Mutating an antibody Fv against antibiotic biosynthesis monooxygenase

The target is antibiotic biosynthesis monooxygenase from Actinomycetes: MHDGSVAIIITQRLNGHDLTGYERMNRRMVELVERQPGYLGRTSGVRADGSELVVIYFADEESLLAWKNLPEHLVAQRLGQERWYAEYEVRIAHVARSYAFTSPDGERSSRKEGSHG

The starting Fv, numbered sequentially along each chain: VH: DVQLQESGPSLVKPSQTLSLTCSVTGDSLTNDYWSWIRKFPGNRLEYMGYVNSEGYTAYNPSLKSRISITRDTSKNQYYLDLNSVTTEDTATYYCANPFSDYWGQGTLVTVSA VL: DIVLTQSPATLSVTPGNSVSLSCRASQSVSDYLHWYQQKSHESPRLLIKYADERVSGIPSRFSGSGSGTDFTLSINSVETEDFGMYFCQQLKSSPLTFGGGTKLEIK

The predicted pose of the binder on its target:
């Protein structure tokens, strides 16, 4: 995690048309963003109402701008507006602080051990 | 329907700044990206640059030191400034969106003494 | 820069005959290629987007094909209103670039 990074936060809902085309383009965009200079990570999930939340982290705004201006990404945005999205919302945020917890191995689980193979 | 219309001078002297306005009706500048494209004598088209829905710009590297694209969202207009023009900048200038079917009518700008 | 080479530079055709216009890219543009028509004293008009998708309102005699580096615009049974310039444009990589054009003229 990187203090001072930037995040693009996308909430989107598909309109149900051309889902095969959407999936193909989404796979391509994931491949491209992972190769962008300054890419730090991506996480996504589908919410209970079927909408999708995607968060992509970049080292700085310059890196984010380069991604947003990439012609293949612009094609994907245009196709999304024309074919795939019912709605979407984008927010740009700066990460002020990050912290994390990982349970120690020594903290013994009270879980049942009967499934050990 | 979205309509784009260029306005500005038709004659500019060498070394001056060429300044053009694109007026957009039927959509907000904040809903799309808006570009400048020029067509030279001899039918060569050159993509100059754009401003996107968030106000970020990207320029053709061949023009980067001379070009500026700006916008005024309250007037729904965006602008081209091209500095230090020469006779080689004589062209028909279009406001356009290269990712969709929006083109202005074009305006011929002649650069001569 | 990705160079788009259009051929032939000029194509003379008798109305009613069919033609094919070529656009070749210096490196792959996937299918991110548009075709435009421009008649004298008019703005460019988008005909085909993404290599093969005809724009709404464009006559069915226009079709596009290809991917990667080799693209073709086909016009079946050319009509007199089809004469003019045809340009391809790639949208894969910055800077966006256009081909040099093919002039379609009456034979």
């Amino acid at each position: 995690m990187h203090d001072g990074s930037v995040a693009i936060i996308i909430t989107q809902r598909l309109n149900g048309h051309d889902l095969t085309g959407y999936e193909r383009m989404n796979r391509r965009m994931v491949e491209l963003v992972e190769r962008q200079p300054g890419y730090l990570g991506r996480t996504s999930g589908v919410r209970a109402d079927g909408s999708e939340l995607v968060v992509i982290y970049f080292a700085d705004e310059e890196s984010l701008l380069a991604w947003k201006n990439l012609p293949e990404h612009l094609v994907a945005q245009r196709l999304g507006q024309e074919r795939w999205y019912a709605e979407y919302e984008v927010r740009i945020a700066h990460v002020a602080r990050s912290y994390a917890f990982t349970s120690p191995d020594g903290e013994r689980s009270s879980r049942k051990e009967g499934s050990h193979g | 329907d979205v309509q784009l219309q260029e306005s500005g001078p038709s004659l500019v002297k060498p070394s001056q700044t060429l300044s053009l306005t694109c007026s957009v009706t039927g959509d907000s500048l904040t809903n799309d990206y808006w570009s400048w494209i020029r067509k030279f004598p001899g039918n060569r088209l050159e993509y100059m640059g754009y401003v996107n829905s968030e106000g970020y710009t990207a320029y053709n590297p061949s023009l980067k030191s001379r070009i500026s694209i700006t916008r005024d969202t309250s007037k729904n207009q965006y602008y081209l400034d091209l500095n230090s023009v020469t006779t080689e900048d004589t062209a028909t200038y279009y406001c356009a969106n290269p990712f969709s079917d929006y083109w202005g009518q074009g305006t011929l700008v002649t650069v001569s003494a | 820069d990705i160079v788009l080479t259009q051929s032939p530079a000029t194509l003379s055709v008798t109305p009613g005959n069919s033609v094919s216009l070529s656009c070749r890219a210096s490196q792959s543009v996937s299918d991110y290629l548009h075709w435009y028509q421009q008649k004298s004293h008019e703005s460019p008009r988008l005909l085909i987007k993404y290599a093969d998708e005809r724009v709404s309102g464009i006559p069915s005699r226009f079709s596009g094909s290809g991917s990667g580096t080799d693209f073709t615009l086909s016009i079946n049974s050319v009509e007199t209103e089809d004469f003019g310039m045809y340009f391809c444009q790639q949208l894969k990589s910055s800077p966006l670039t256009f081909g040099g054009g093919t002039k379609l003229e009456i034979k």

All structures and outcomes here are computed predictions, untested by experiment.

Step 1. Light-chain p.Lys92Arg and p.Ser94Leu alter CDR-L3, where Lys92 lies against target Glu72, near the like-charged Arg28, and Ser94 touches target Pro71. Is predicted binding tighter, looser or the same as for the parent sequence, the best design so far? Result: Far looser, so the parent sequence stays. No reliable pose emerges. Arginine keeps the possible repulsion and leucine may crowd Pro71, but their effects cannot be separated.

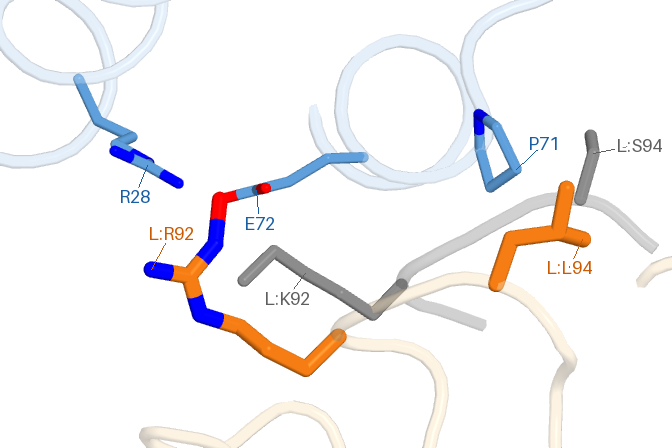
Light-chain p.Lys92Arg and p.Ser94Leu beside target Arg28, Pro71 and Glu72, with old side chains gray, new ones orange and target residues blue. The close-ups each come from a single predicted structure, whose polar contacts are dashed; the text follows the consensus of the predictions, so the two can differ.

Step 2. Heavy-chain p.Tyr33Leu, p.Asn97His and p.Phe99Tyr come together. Tyr33 (CDR-H1) rests on target Leu74; in CDR-H3, Asn97 grazes target Arg78 and Phe99 covers Leu74 and Val75. Do they compromise predicted binding? Result: Yes, severely, and they are dropped. The complex cannot be placed with confidence. One possibility is that the added hydroxyl at 99 suits this nonpolar patch poorly.

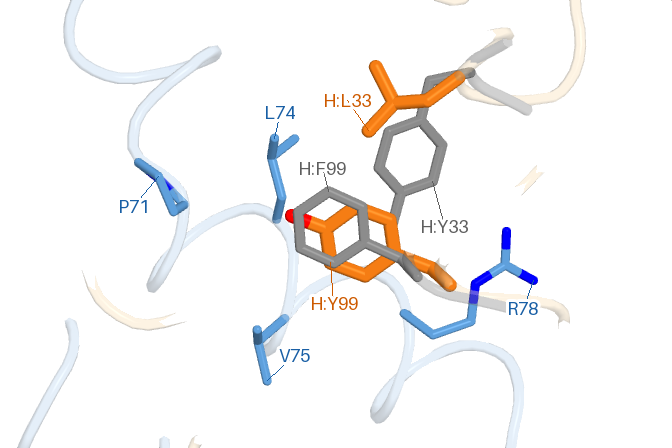
Heavy-chain p.Phe99Tyr and p.Tyr33Leu, overlaid on the parent pose, near target Leu74 and Val75.

Step 3. Heavy-chain p.Ala58Gly joins light-chain p.Tyr50Lys and p.Leu91Tyr. Ala58 brushes target Asn69, Tyr50 (CDR-L2) lies on target Val75 and Leu79, and Leu91 skims target Pro71, Glu72 and Val75. Does the modelled variant hold on more tightly? Result: Seemingly not; its grip loosens greatly, and it is discarded. Its pose is uncertain. Replacing a ring with a charge over hydrophobic residues may contribute.

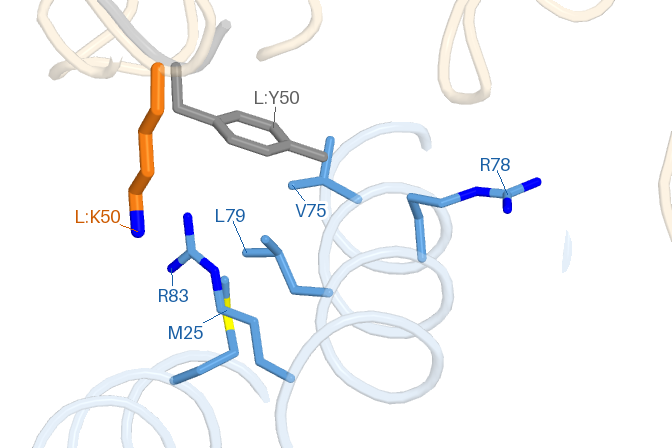
Light-chain p.Tyr50Lys, overlaid on the parent pose, near target Val75 and Leu79.

Step 4. Heavy-chain p.Tyr50Arg accompanies light-chain p.Leu91Ile. This CDR-H2 tyrosine hydrogen-bonds to the backbone of target Asn69 and leans on Asn69 and Leu74, while Leu91 makes only glancing contact. Which way does predicted affinity shift? Result: Sharply downward; the parent sequence stands. No dependable pose is found. Arginine probably cannot reproduce the tyrosine's fit, though isoleucine may share the blame.

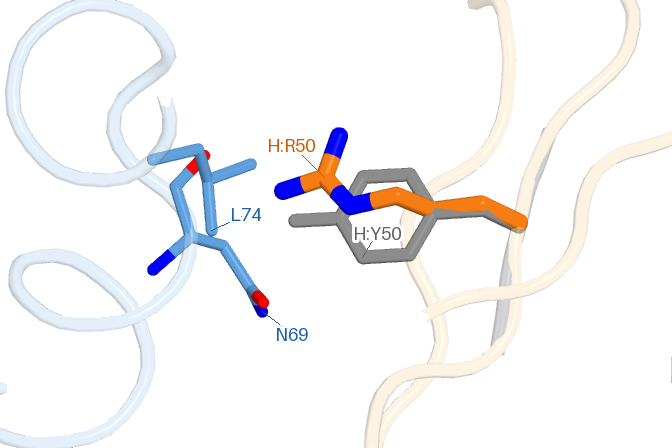
Heavy-chain p.Tyr50Arg, overlaid on the parent pose, near target Asn69 and Leu74.

Step 5. Heavy-chain p.Tyr50Phe and p.Phe99Val combine with light-chain p.Ser94Thr. The original residues touch target Asn69 and Leu74, Leu74 and Val75, and Pro71, respectively. Is predicted binding unchanged? Result: No, it falls steeply, and none is kept. The binding mode is unresolved. Phenylalanine lacks the hydroxyl for the Asn69 bond and valine offers less nonpolar surface, so either could matter.

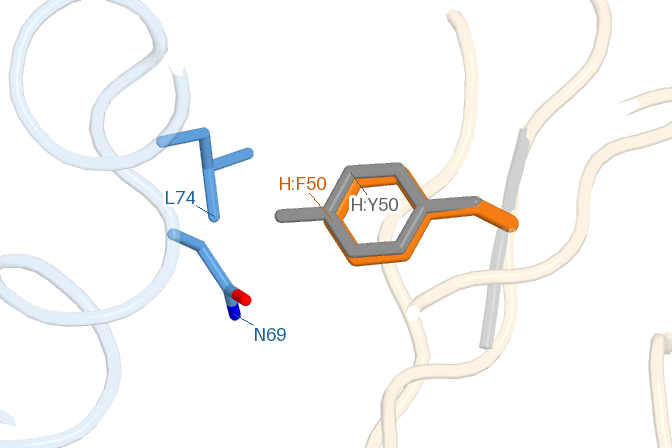
Heavy-chain p.Tyr50Phe, overlaid on the parent pose, near target Asn69 and Leu74.

Step 6. Heavy-chain p.Ser100Ala removes a hydroxyl from a CDR-H3 residue at the fringe of target Arg78. Is the variant a stronger or weaker predicted binder? Result: Neither; it is about equivalent, and serine stays. Alanine grazes Arg78 too, suggesting the hydroxyl contributes little here.

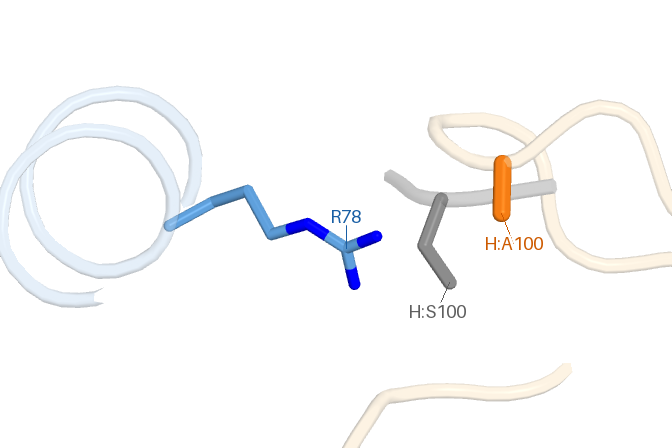
Heavy-chain p.Ser100Ala beside target Arg78.

Step 7. The mutations are light-chain p.Tyr32Phe, p.Tyr50Leu and p.Leu91Ile. Tyr32 (CDR-L1) contacts target Met25, Glu72 and Val75, Tyr50 covers target Val75 and Leu79, and Leu91 just reaches Val75 and its neighbours. What is the verdict on predicted binding: tighter, looser or the same? Result: Much looser, so all are rejected. No trustworthy pose results. All three new residues are hydrophobic, which hints that shape or the tyrosine hydroxyls also matter.

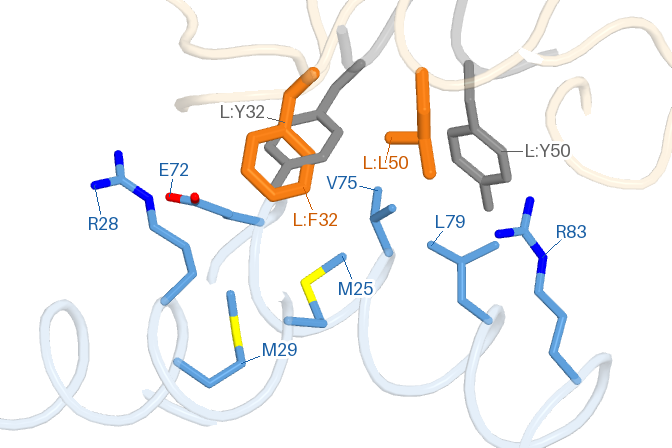
Light-chain p.Tyr32Phe and p.Tyr50Leu near target Met25, Val75 and Leu79.

Step 8. Heavy-chain p.Asp32Glu, p.Tyr50Ala and p.Glu54Tyr alter three contacts: Asp32 and Glu54 form salt bridges with target Arg78 and Lys68, respectively, and Tyr50 engages target Asn69 and Leu74. Is predicted binding compromised? Result: Yes, plainly, and the parent sequence remains. The pose is again doubtful. Losing the ring at 50 or the charge facing Lys68 could explain it.

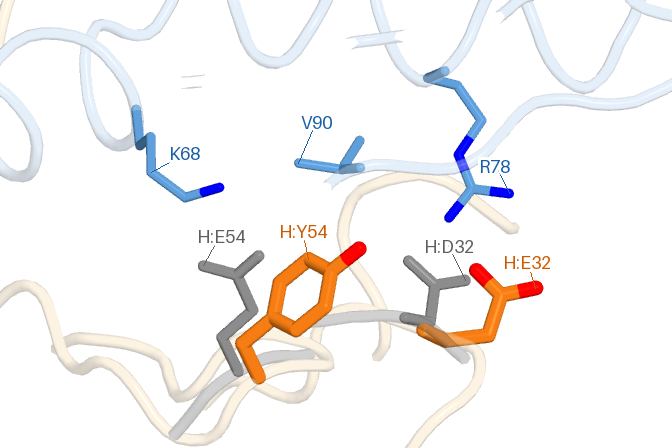
Heavy-chain p.Glu54Tyr and p.Asp32Glu, overlaid on the parent pose, near target Lys68 and Arg78.

Step 9. Light-chain p.Lys92Phe and p.Leu96Phe place two rings in CDR-L3. Lys92 sits by target Arg28 and Glu72, and Leu96 touches target Pro71. Does the modelled variant grip more tightly? Result: Seemingly yes, and it becomes the parent sequence. Phe92 lies against Arg28 and hydrogen-bonds to it through its own backbone, while Phe96 spans Pro71 and Val75. The pose shifts: heavy-chain Tyr50 and Ala58 now reach Pro71, and heavy-chain Phe99 leaves Leu74. Relieved charge repulsion and broader packing are both plausible causes.

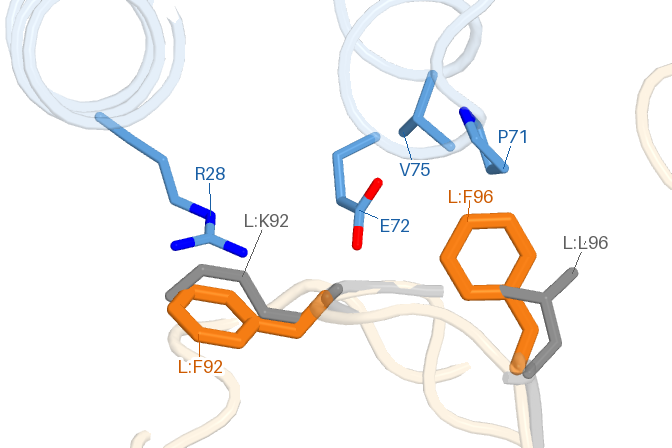
Light-chain p.Lys92Phe and p.Leu96Phe near target Arg28, Pro71 and Val75, with the old binder overlaid on the new pose.

Step 10. Light-chain p.Phe96Gln replaces the ring on target Pro71 and Val75. In which direction does predicted affinity move? Result: Far downward, so Phe96 stays. No convincing pose remains. Because this mutation comes alone, it points to a need for nonpolar contact here, which a polar amide supplies poorly.

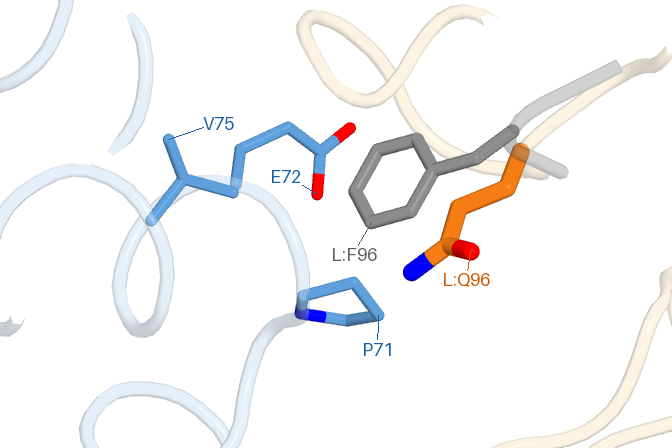
Light-chain p.Phe96Gln near target Pro71, Glu72 and Val75.

Step 11. Light-chain p.Ser30Asp, p.Tyr32Trp and p.Ser94Asp come together. Ser30 (CDR-L1) hydrogen-bonds to target Arg24, Tyr32 now rests on target Met25 and Leu79, and Ser94 touches target Pro71 and bonds through its backbone to Glu72. Do they leave predicted binding unchanged? Result: Yes, roughly, and they are not adopted. Asp30 forms a salt bridge with Arg24, Trp32 adds Val75 and Ala76, and Asp94 keeps the serine's contacts. Light-chain Asp31 loses its own bridge to Arg24, so gains and losses may cancel.

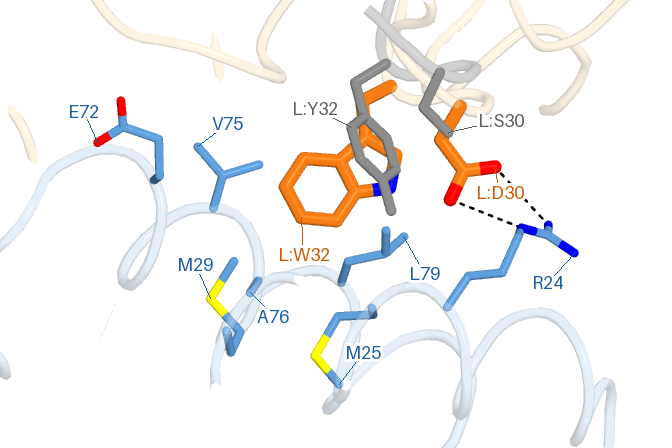
Light-chain p.Tyr32Trp and p.Ser30Asp near target Arg24, Met25, Val75 and Leu79.

Step 12. Heavy-chain p.Ala58Gly joins light-chain p.Phe92Glu and p.Phe96Leu. Ala58 touches target Pro71, Phe92 lies on target Arg28, and Phe96 covers Pro71 and Val75. Which describes the prediction better, a stronger binder or a weaker one? Result: A much weaker one, which is set aside. Its placement is unreliable. Glutamate could in principle pair with Arg28, but that does not rescue a variant that probably loses packing at all three sites.

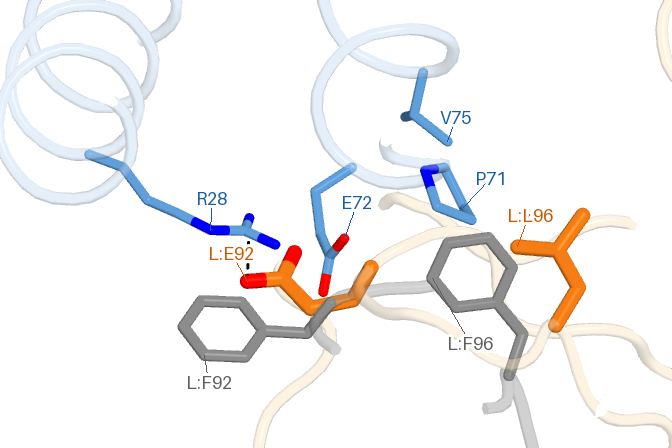
Light-chain p.Phe92Glu and p.Phe96Leu near target Arg28, Pro71 and Val75.

Step 13. Heavy-chain p.Tyr33Asn and p.Pro98Phe accompany light-chain p.Ser30Asp. Tyr33 rests on target Leu74, Pro98 (CDR-H3) has no lasting target contact, and Ser30 hydrogen-bonds to target Arg24. Is predicted binding tighter, looser or the same? Result: Tighter, and all three enter the parent sequence. Phe98 settles on Pro71 and Leu74, Asn33 only brushes Leu74, and Asp30 pairs with Arg24. Heavy-chain Tyr50 and Thr57 gain hydrogen bonds to target Asn69, while heavy-chain Asp32 and Ser100 lose their bonds to target Arg78. The new ring may take over the packing role of Tyr33, though no mutation is isolated.

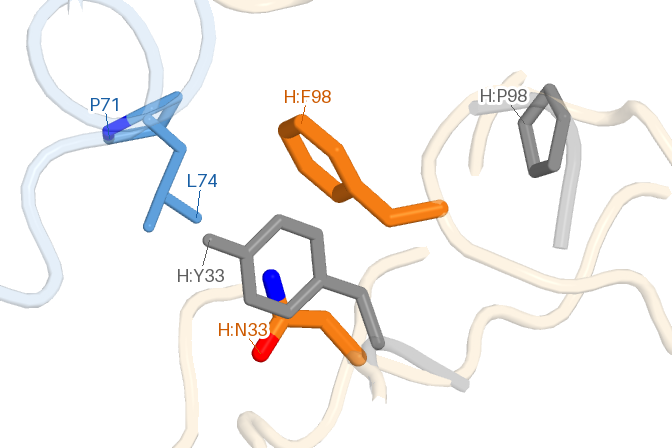
Heavy-chain p.Pro98Phe and p.Tyr33Asn near target Pro71 and Leu74, with the old binder overlaid on the new pose.

Step 14. Heavy-chain p.Phe98Leu and light-chain p.Phe92Ile make two aromatic residues aliphatic. Phe98 covers target Pro71 and Leu74, and Phe92 meets target Arg28. Does this compromise predicted binding? Result: Yes, badly, so both rings stay. Leu98 keeps Leu74 but loses Pro71, while Ile92 retains both the packing and the backbone bond to Arg28. These modest changes only partly explain the drop; flat rings may simply fit better.

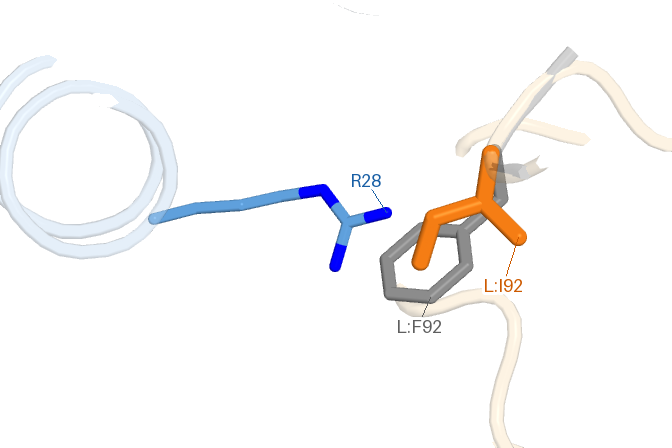
Light-chain p.Phe92Ile beside target Arg28.

Step 15. Heavy-chain p.Asn52Ala shortens a CDR-H2 residue that lies against target Asn69 and hydrogen-bonds to it. Does the modelled variant hold on more tightly? Result: Seemingly yes, and the mutation is kept. Ala52 hardly reaches Asn69, and heavy-chain Tyr50 and Thr57 lose their newly gained bonds to it. However, heavy-chain Glu54 now bonds to Asn69 and touches target Leu65, and heavy-chain Phe99 regains target Leu74. The smaller side chain may let its neighbours settle more favorably.

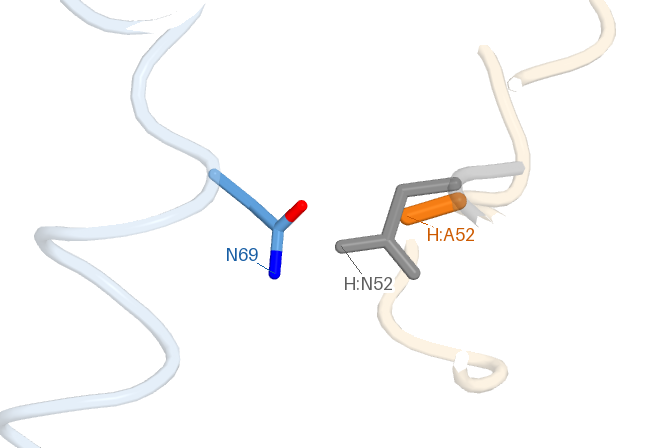
Heavy-chain p.Asn52Ala beside target Asn69.

The best design overall carries heavy-chain p.Tyr33Asn, p.Asn52Ala and p.Pro98Phe with light-chain p.Ser30Asp, p.Lys92Phe and p.Leu96Phe. It has a confidently modelled interface and is predicted to bind far better than the start: VH: DVQLQESGPSLVKPSQTLSLTCSVTGDSLTNDNWSWIRKFPGNRLEYMGYVASEGYTAYNPSLKSRISITRDTSKNQYYLDLNSVTTEDTATYYCANFFSDYWGQGTLVTVSA VL: DIVLTQSPATLSVTPGNSVSLSCRASQSVDDYLHWYQQKSHESPRLLIKYADERVSGIPSRFSGSGSGTDFTLSINSVETEDFGMYFCQQLFSSPFTFGGGTKLEIK

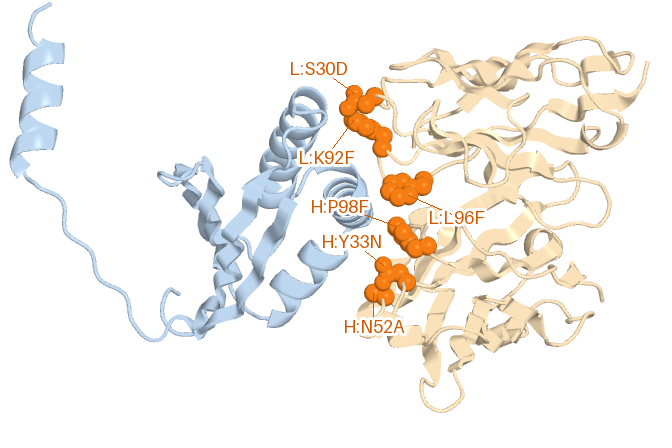
The final complex, with the target pale blue, the binder pale orange and side chains that differ from the start as orange spheres.

The predictions favor aromatic cover over the target's nonpolar patch of Pro71, Leu74, Val75 and Leu79, supplied by heavy-chain Tyr50, Phe98 and Phe99 and light-chain Tyr32, Tyr50 and Phe96. They also favor phenylalanine at light-chain 92 against target Arg28. Around target Asn69, they prefer a small residue at heavy-chain 52 and tyrosine at heavy-chain 50, which still bonds to the Asn69 backbone. Complementary charges line the rim: heavy-chain Glu54 pairs with target Lys68, light-chain Lys49 with target Glu82, and light-chain Asp31 and Glu53 with target Arg83.

The clearest thing to avoid is a polar side chain such as glutamine at light-chain 96. Charge at light-chain 92 and loss of the rings at heavy-chain 50 and 98 or light-chain 50 also look unfavorable, although that evidence comes from combined mutations.